User: The target is a LysR family transcriptional regulator from Bacteroidota, possibly a single domain: MSVKNRLWLTAGHYTFLGKGRVALLKAIEKHGSISGAARSMNMSYLKAWKLVESMNDMSEVPLVIRTSGGKGGGGSVLTDHGKKMIQLFEHLHQRCEKFLKTELKEFMGRTMN

The starting design is an antibody Fv: VH: QVQLVQSGAEVKKPGSSVKVSCKASGGSIRRSRVSWVRQAPGQGLEWMGWIRVKYDATNYAQKFQGRVIITADESSNTAYMELNSLKSEDTAVYYCAKGERKRTPDGYYENGLFLDIWGQGTMVTVSS VL: DIVLTQTPLSLPVSLGDQASISCRSSQSLEDFFGTNRLHWYLQKPGQSPKLLIYKASNRYSGVPDRFSGSGSGTDFTLKISRVEAEDLGVYFCSQSGYWTPPTFGAGTKLELK

Backbone model:
């Protein structure tokens, strides 16, 4: 028996981070651009760009910034803040899963009496 | 230069409510986090809550949960704090405050959590 | 909640003295991003608080260089190298937490002997 959950960080009714948004951040880091990340995820560029702008706007410090002056035009990189936000989300999600697994074991142990 | 101007002093009876306004000029509050902080006479500062105006996202101090309502009207560039079920210990100066958005070297803005722009304060007196 | 303990609560000085104010936190103020989220404010009589130092050690625009902040984790210090008459008032430390409500220290009154 296993347990799975979905986690979101929100501001009001708006999603700040979730599994999909974190996957986009990771793809941007891997591909060096929002467009490359979007293609790798079968996501339109416009959708990816809007998600990045939304995350940056909700954050105290931008998670993704444009690289300028590079050959081949502009690209995108994660800031240190962006990299640490990925770590934070994944750590929080992992701790939630551990907690739920522990509670499920205790519940099943008690109810089998 | 962003400025915050608050509504005038109020005298209230116990059990009533007060709604303090905080009008911004010199910049939009849309992307701001507007905080409300109070100070009882001769006492320290106490954070009551904030609103992220664009997202209509509020966060209230546990002490005030259920009694405080923080709202904003982007069209009038004004934030509001309503405190219900007033008691004599709610007598205080009430401040609105916000962080100024600062441009980063890479051309984005930081939404600081420190409070660098303060309203002038609104004295609310609750007496029987 | 995070408790901020300021010492001293009253600091009598002569003009020209060095002043030092301590703020101790009940738990580390270093956030997940490595930022110490501790700020210093000055409130003069009849005025609103004014920001002096943000993120432990950064002087806010227009603040004289005689003000300096230092510290990390749980222990923070505000120093004034040479006190001037305009520096008199009450100094508050404050923390701006992601996970916890913001809080303020009780204040330190800087006053003439």
């Amino acid at each position: 028996m296993s347990v799975k959950n979905r986690l979101w960080l929100t501001a009001g009714h708006y999603t700040f981070l979730g599994k999909g948004r974190v996957a986009l951040l990771k793809a941007i880091e891997k591909h060096g651009s929002i467009s490359g990340a979007a293609r790798s995820m079968n996501m339109s560029y416009l959708k990816a760009w809007k998600l990045v702008e939304s995350m940056n706007d909700m954050s105290e410090v931008p998670l993704v910034i444009r690289t300028s002056g590079g050959k081949g035009g502009g690209g995108s990189v994660l800031t240190d803040h962006g990299k640490k936000m990925i770590q934070l989300f994944e750590h929080l999600h992992q701790r939630c899963e551990k907690f739920l697994k522990t509670e499920l074991k205790e519940f099943m142990g008690r109810t089998m009496n | 230069q962003v400025q915050l101007v608050q509504s005038g002093a109020e005298v209230k009876k116990p059990g009533s409510s007060v709604k303090v306004s905080c009008k911004a000029s010199g910049g939009s509050i849309r992307r701001s986090r507007v905080s409300w902080v109070r100070q009882a006479p001769g006492q320290g500062l106490e954070w009551m809550g904030w609103i992220r105006v664009k997202y209509d996202a509020t966060n209230y101090a546990q002490k005030f949960q259920g009694r405080v309502i923080i709202t904003a009207d982007e069209s009038s560039n004004t934030a509001y704090m309503e405190l219900n079920s007033l008691k004599s210990e709610d007598t205080a100066v009430y401040y609105c405050a916000k962080g100024e958005r600062k441009r980063t070297p890479d051309g984005y803005y930081e939404n600081g959590l420190f409070l660098d722009i303060w309203g002038q304060g609104t004295m609310v007196t609750v007496s029987s | 909640d995070i408790v901020l303990t300021q010492t001293p609560l009253s600091l009598p000085v002569s003009l020209g003295d060095q002043a030092s104010i301590s703020c101790r936190s009940s738990q580390s103020l270093e956030d997940f991003f490595g930022t110490n989220r501790l700020h210093w404010y000055l409130q003069k009589p009849g005025q609103s608080p004014k920001l002096l130092i943000y993120k432990a050690s950064n002087r806010y625009s227009g603040v004289p260089d005689r003000f300096s902040g230092s510290g990390s984790g749980t222990d923070f210090t505000l120093k004034i190298s040479r006190v001037e008459a305009e520096d008199l008032g009450v100094y508050f430390c404050s923390q701006s937490g992601y996970w916890t409500p913001p809080t303020f220290g009780a204040g330190t009154k800087l006053e003439l002997k």

How does it sit?

Advisor: All structures and binding effects here are predictions from modelled interfaces, not measurements. Numbering is sequential along each chain; binder residues carry HC or LC, and the rest are the target's.

HC R31 and HC K54 form salt bridges with helical D57, while HC Y55 packs against A11, Y14 and M58. HC CDR3 lies along the loop from S59 to P62, where LC R37 pairs with E60. LC F32 and LC F33 rest on the helix spanning H81 to L88.

User: Is the HC A57P variant a poorer binder than the start?

Advisor: Yes, it is predicted to be poorer. The alanine in CDR2 packs against A11, and with proline no reliable pose emerges. Proline's ring may impose a backbone shape that fits badly here.

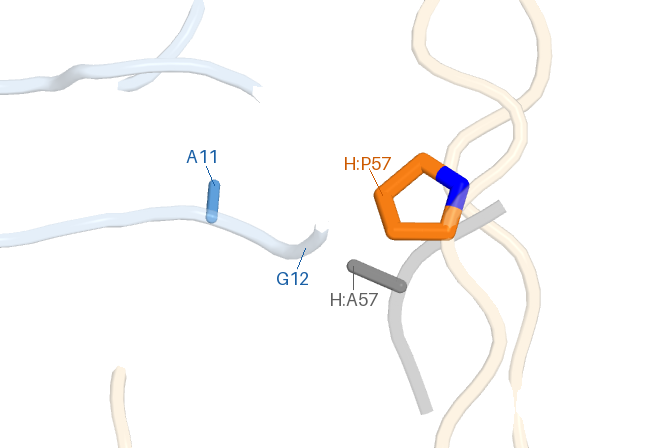
HC A57P near A11 and G12, with the old side chain gray, the new one orange and target residues blue. In every panel, a dashed line is a polar contact in that particular model; a bond that most other predictions lack is treated as absent in the text.

User: Does HC Y55K improve affinity?

Advisor: No, predicted affinity drops. Besides covering A11, Y14 and M58, the tyrosine hydrogen-bonds to D57. The lysine variant has no convincing placement; a flexible, charged chain probably cannot replace that ring and hydroxyl.

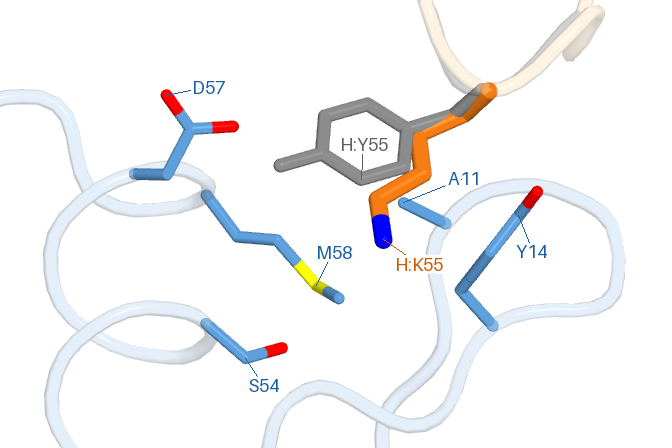
HC Y55K laid onto the earlier pose, with A11, Y14, S54, D57 and M58.

User: Should LC K55Y go into affinity maturation?

Advisor: No; it seems to undermine predicted binding. This CDR2 lysine only grazes E60, and the variant's pose is uncertain. Losing positive charge near a glutamate could matter, though so faint a contact explains little.

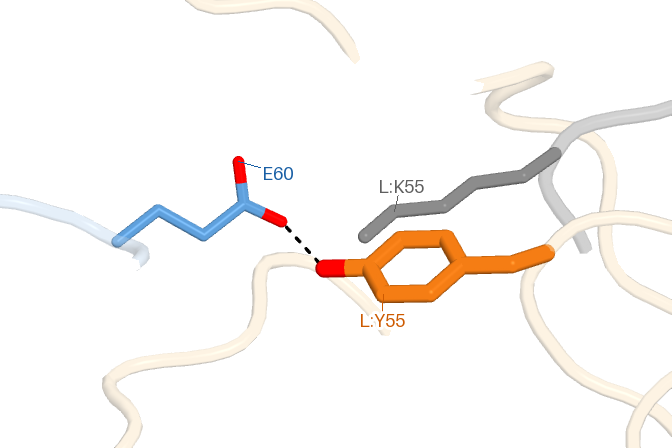
LC K55Y beside E60.

User: Does HC Y55F give the target a stronger partner?

Advisor: No, a weaker one in the model, with no dependable pose. Phenylalanine keeps the ring but lacks the hydroxyl for D57. Taken with the lysine result, this suggests the site wants packing and hydrogen bonding together.

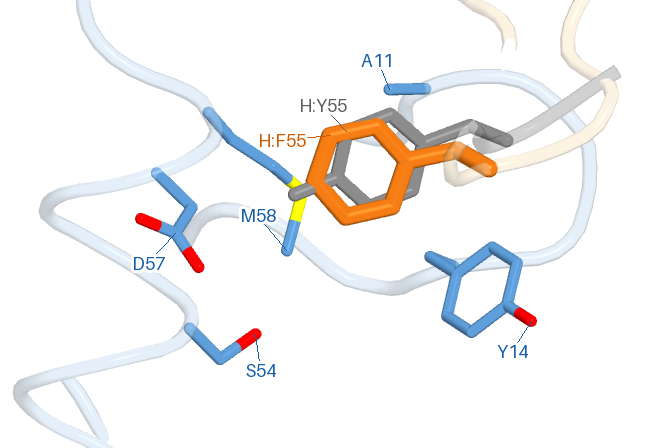
HC Y55F with A11, Y14, S54, D57 and M58.

User: What is your verdict on HC R52Y?

Advisor: Favourable; computed binding goes up, and this becomes the working design. The CDR2 arginine hydrogen-bonds to the backbone of D57 and M58 and leans on M58. Tyrosine keeps the D57 bond and packs against both residues. HC R31 and HC K54 gain salt bridges to E53, although HC D106 leaves I65. The gain may reflect better seating along this helix.

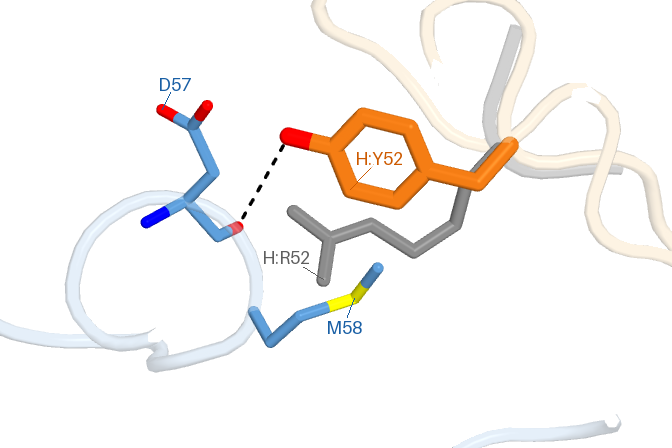
HC R52Y with D57 and M58, the old binder laid onto the new pose.

User: Is LC Y98F a poorer binder than the working design?

Advisor: No, it is predicted to be equivalent, so tyrosine stays. In this pose the CDR3 tyrosine hydrogen-bonds to S59 and the E60 backbone. Phenylalanine loses those bonds but extends its packing to M58, and LC W99 gains a bond to the M58 backbone, perhaps compensating.

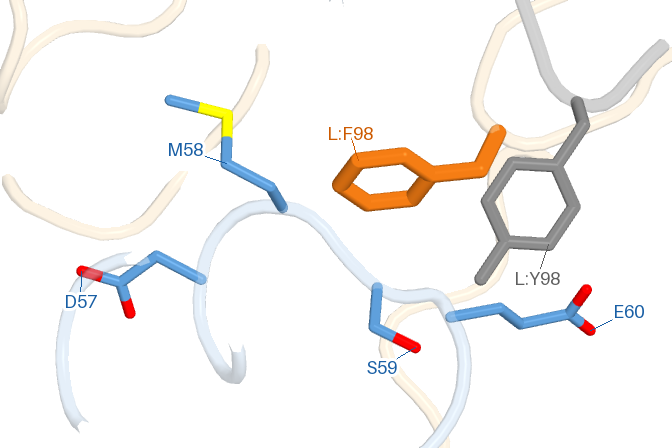
LC Y98F with D57, M58, S59 and E60, the old binder laid onto the new pose.

User: Does HC K54W improve affinity?

Advisor: No, predicted affinity drops sharply, and no credible pose remains. The lysine bridges E53 and D57, an acidic pair that a bulky, neutral tryptophan presumably cannot satisfy.

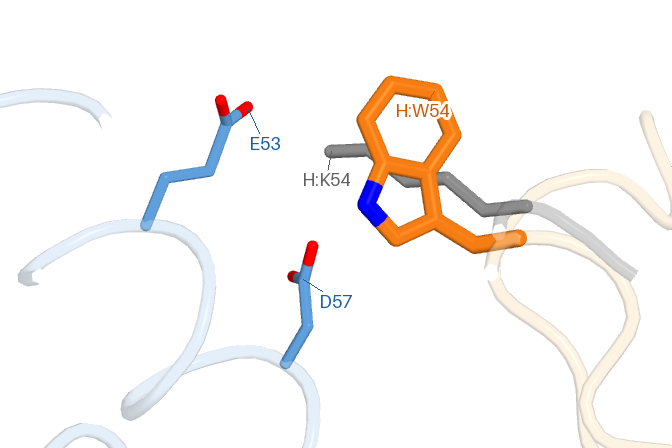
HC K54W beside E53 and D57.

User: Should HC T58I go into affinity maturation?

Advisor: It is optional; modelled binding seems unaffected, and threonine stays. Both side chains merely brush G12, so added hydrophobicity probably has little to work on.

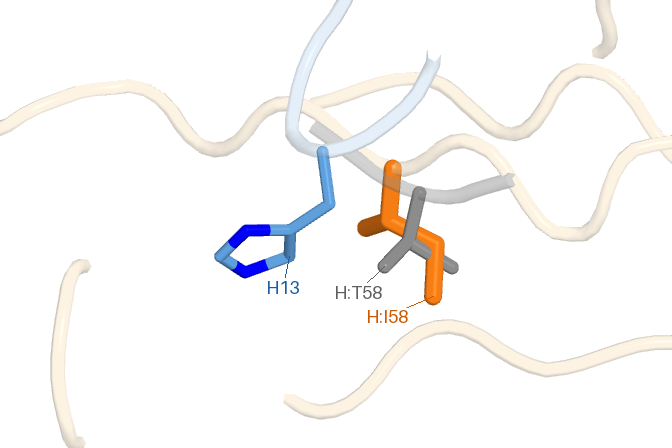
HC T58I near H13.

User: Does LC W99L make a stronger partner?

Advisor: No, an equivalent one by prediction, and it is not kept. The tryptophan now packs against A11, F16 and M58, whereas leucine only skims L9 and T10. The contacts do not explain why that loss costs so little.

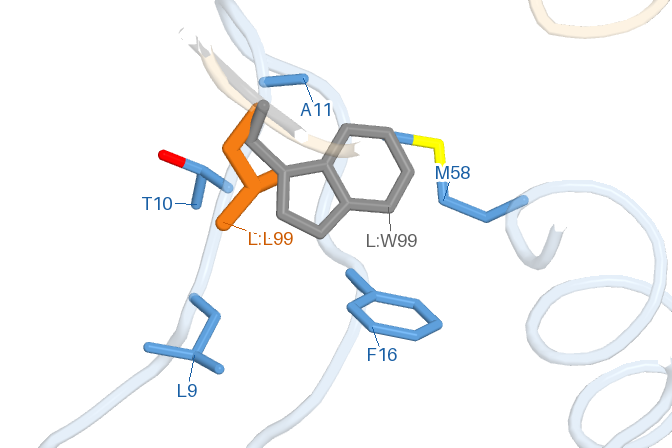
LC W99L with L9, T10, A11, F16 and M58.

User: And your verdict on LC F32Y?

Advisor: Neutral; computed binding is flat, so phenylalanine stays. Either ring rests on K84 and L88 from CDR1, and the added hydroxyl finds no partner.

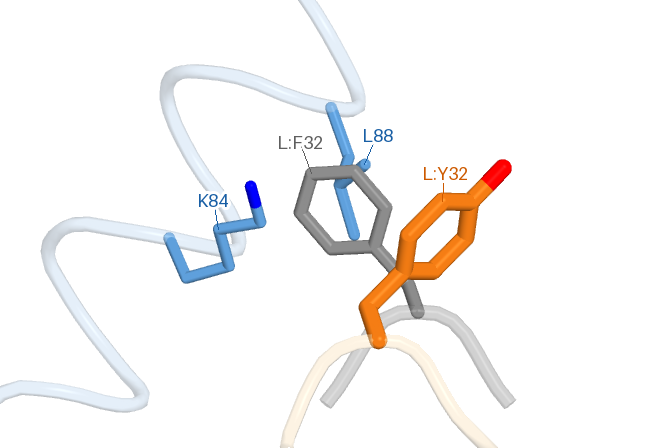
LC F32Y against K84 and L88.

User: Is HC G112P a poorer binder than the working design?

Advisor: No, it is predicted to be far better, and it joins HC R52Y. The glycine makes no lasting contact, and proline only grazes E60. However, neighbouring HC L113 gains a backbone hydrogen bond to E60, LC F32 regains Q87 and LC W99 regains L88, while HC N111 loses a bond to S59. Proline plausibly stiffens CDR3 in a shape that suits the target's loop.

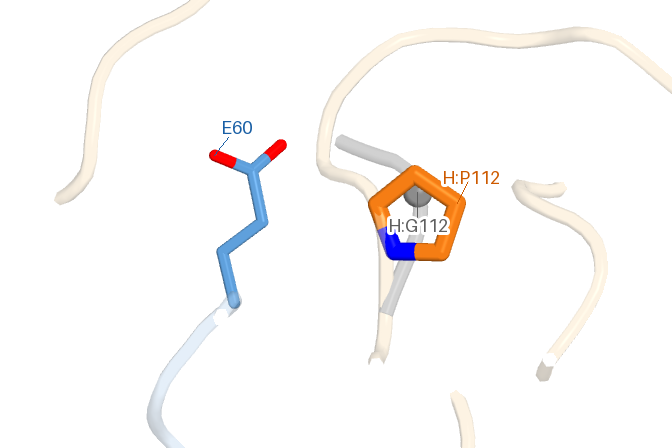
HC G112P beside E60.

User: Does the reversal, HC Y52R, improve affinity at this step?

Advisor: No, predicted affinity is steady, and tyrosine stays. Arginine gives up the D57 backbone bond and close packing, only brushing A11 and M58. HC K54 loses E53, but HC R101 gains a salt bridge to D57, possibly offsetting this. Tyrosine's earlier advantage appears to depend on context.

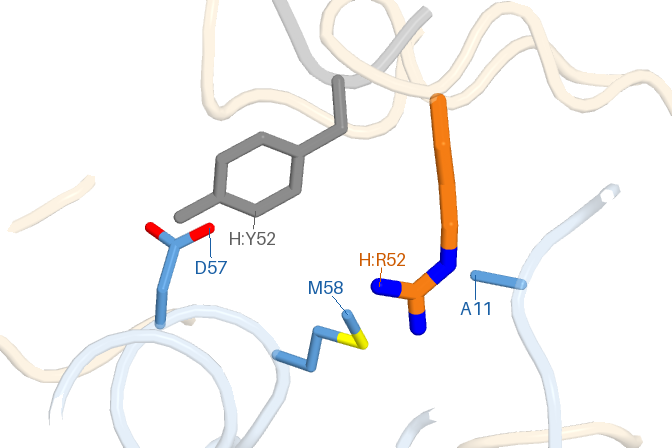
HC Y52R with A11, D57 and M58.

User: Should HC A57S go into affinity maturation?

Advisor: Yes; it seems to boost predicted binding, and it enters the working design. Alanine by now scarcely reaches A11, whereas serine hydrogen-bonds to the backbone of A11 and H13. HC D56 adds a backbone bond to H13, and HC W50 settles against G12. A small hydroxyl seems to suit this turn, offering bonds that neither alanine nor proline side chains can.

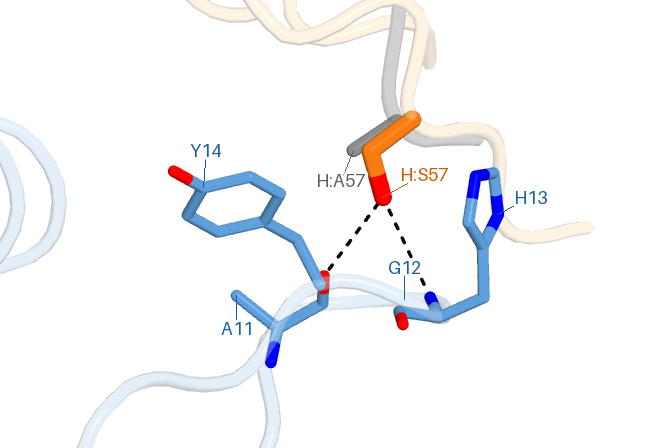
HC A57S with A11, G12, H13 and Y14.

User: On this background, does LC Y98F make a stronger partner?

Advisor: No, a weaker one in the model, so tyrosine stays. It now hydrogen-bonds to S59, H81 and the E60 backbone, and packs against S59 and M85. Phenylalanine shifts to A11, F16 and M58, while LC W99 loses T10 and L88. The hydroxyl's richer network may explain why a once neutral substitution now costs something.

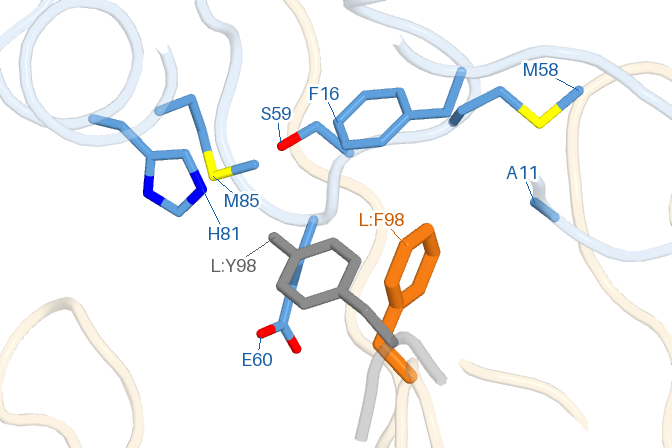
LC Y98F with A11, F16, M58, S59, E60, H81 and M85.

User: Which design is best overall?

Advisor: HC R52Y+G112P+A57S, predicted with a confident interface to bind far better than the start: VH: QVQLVQSGAEVKKPGSSVKVSCKASGGSIRRSRVSWVRQAPGQGLEWMGWIYVKYDSTNYAQKFQGRVIITADESSNTAYMELNSLKSEDTAVYYCAKGERKRTPDGYYENPLFLDIWGQGTMVTVSS VL: DIVLTQTPLSLPVSLGDQASISCRSSQSLEDFFGTNRLHWYLQKPGQSPKLLIYKASNRYSGVPDRFSGSGSGTDFTLKISRVEAEDLGVYFCSQSGYWTPPTFGAGTKLELK

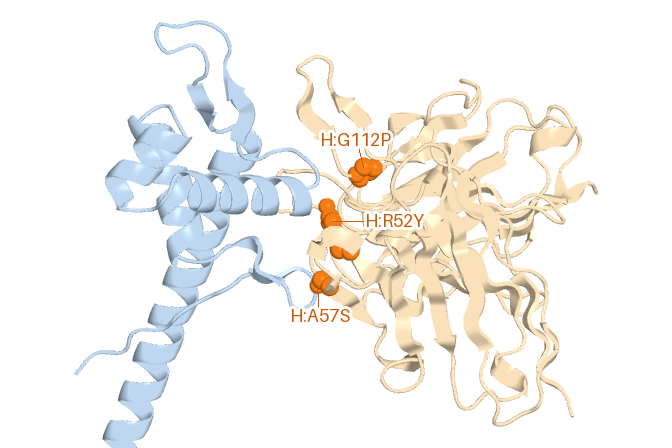
The final complex, with the target pale blue, the binder pale orange and side chains that differ from the start as orange spheres.

User: What does this target want from a binder?

Advisor: The predictions favour positive charge facing E53 and D57, especially HC K54, and lysine or arginine near E60, as at LC K55 and LC R37. They favour tyrosine at HC 55 and LC 98, where ring and hydroxyl both engage, with a less firm preference at HC 52. Serine at HC 57 suits the backbone around G12, and proline at HC 112 appears to shape CDR3 against E60. Aromatics at LC 32 and LC 33 cover the helix around K84, while HC 58 and LC 99 tolerate the substitutions tried.

They argue against replacing HC K54 or LC K55 with aromatics, giving up the tyrosines at HC 55 or LC 98, and putting proline at HC 57.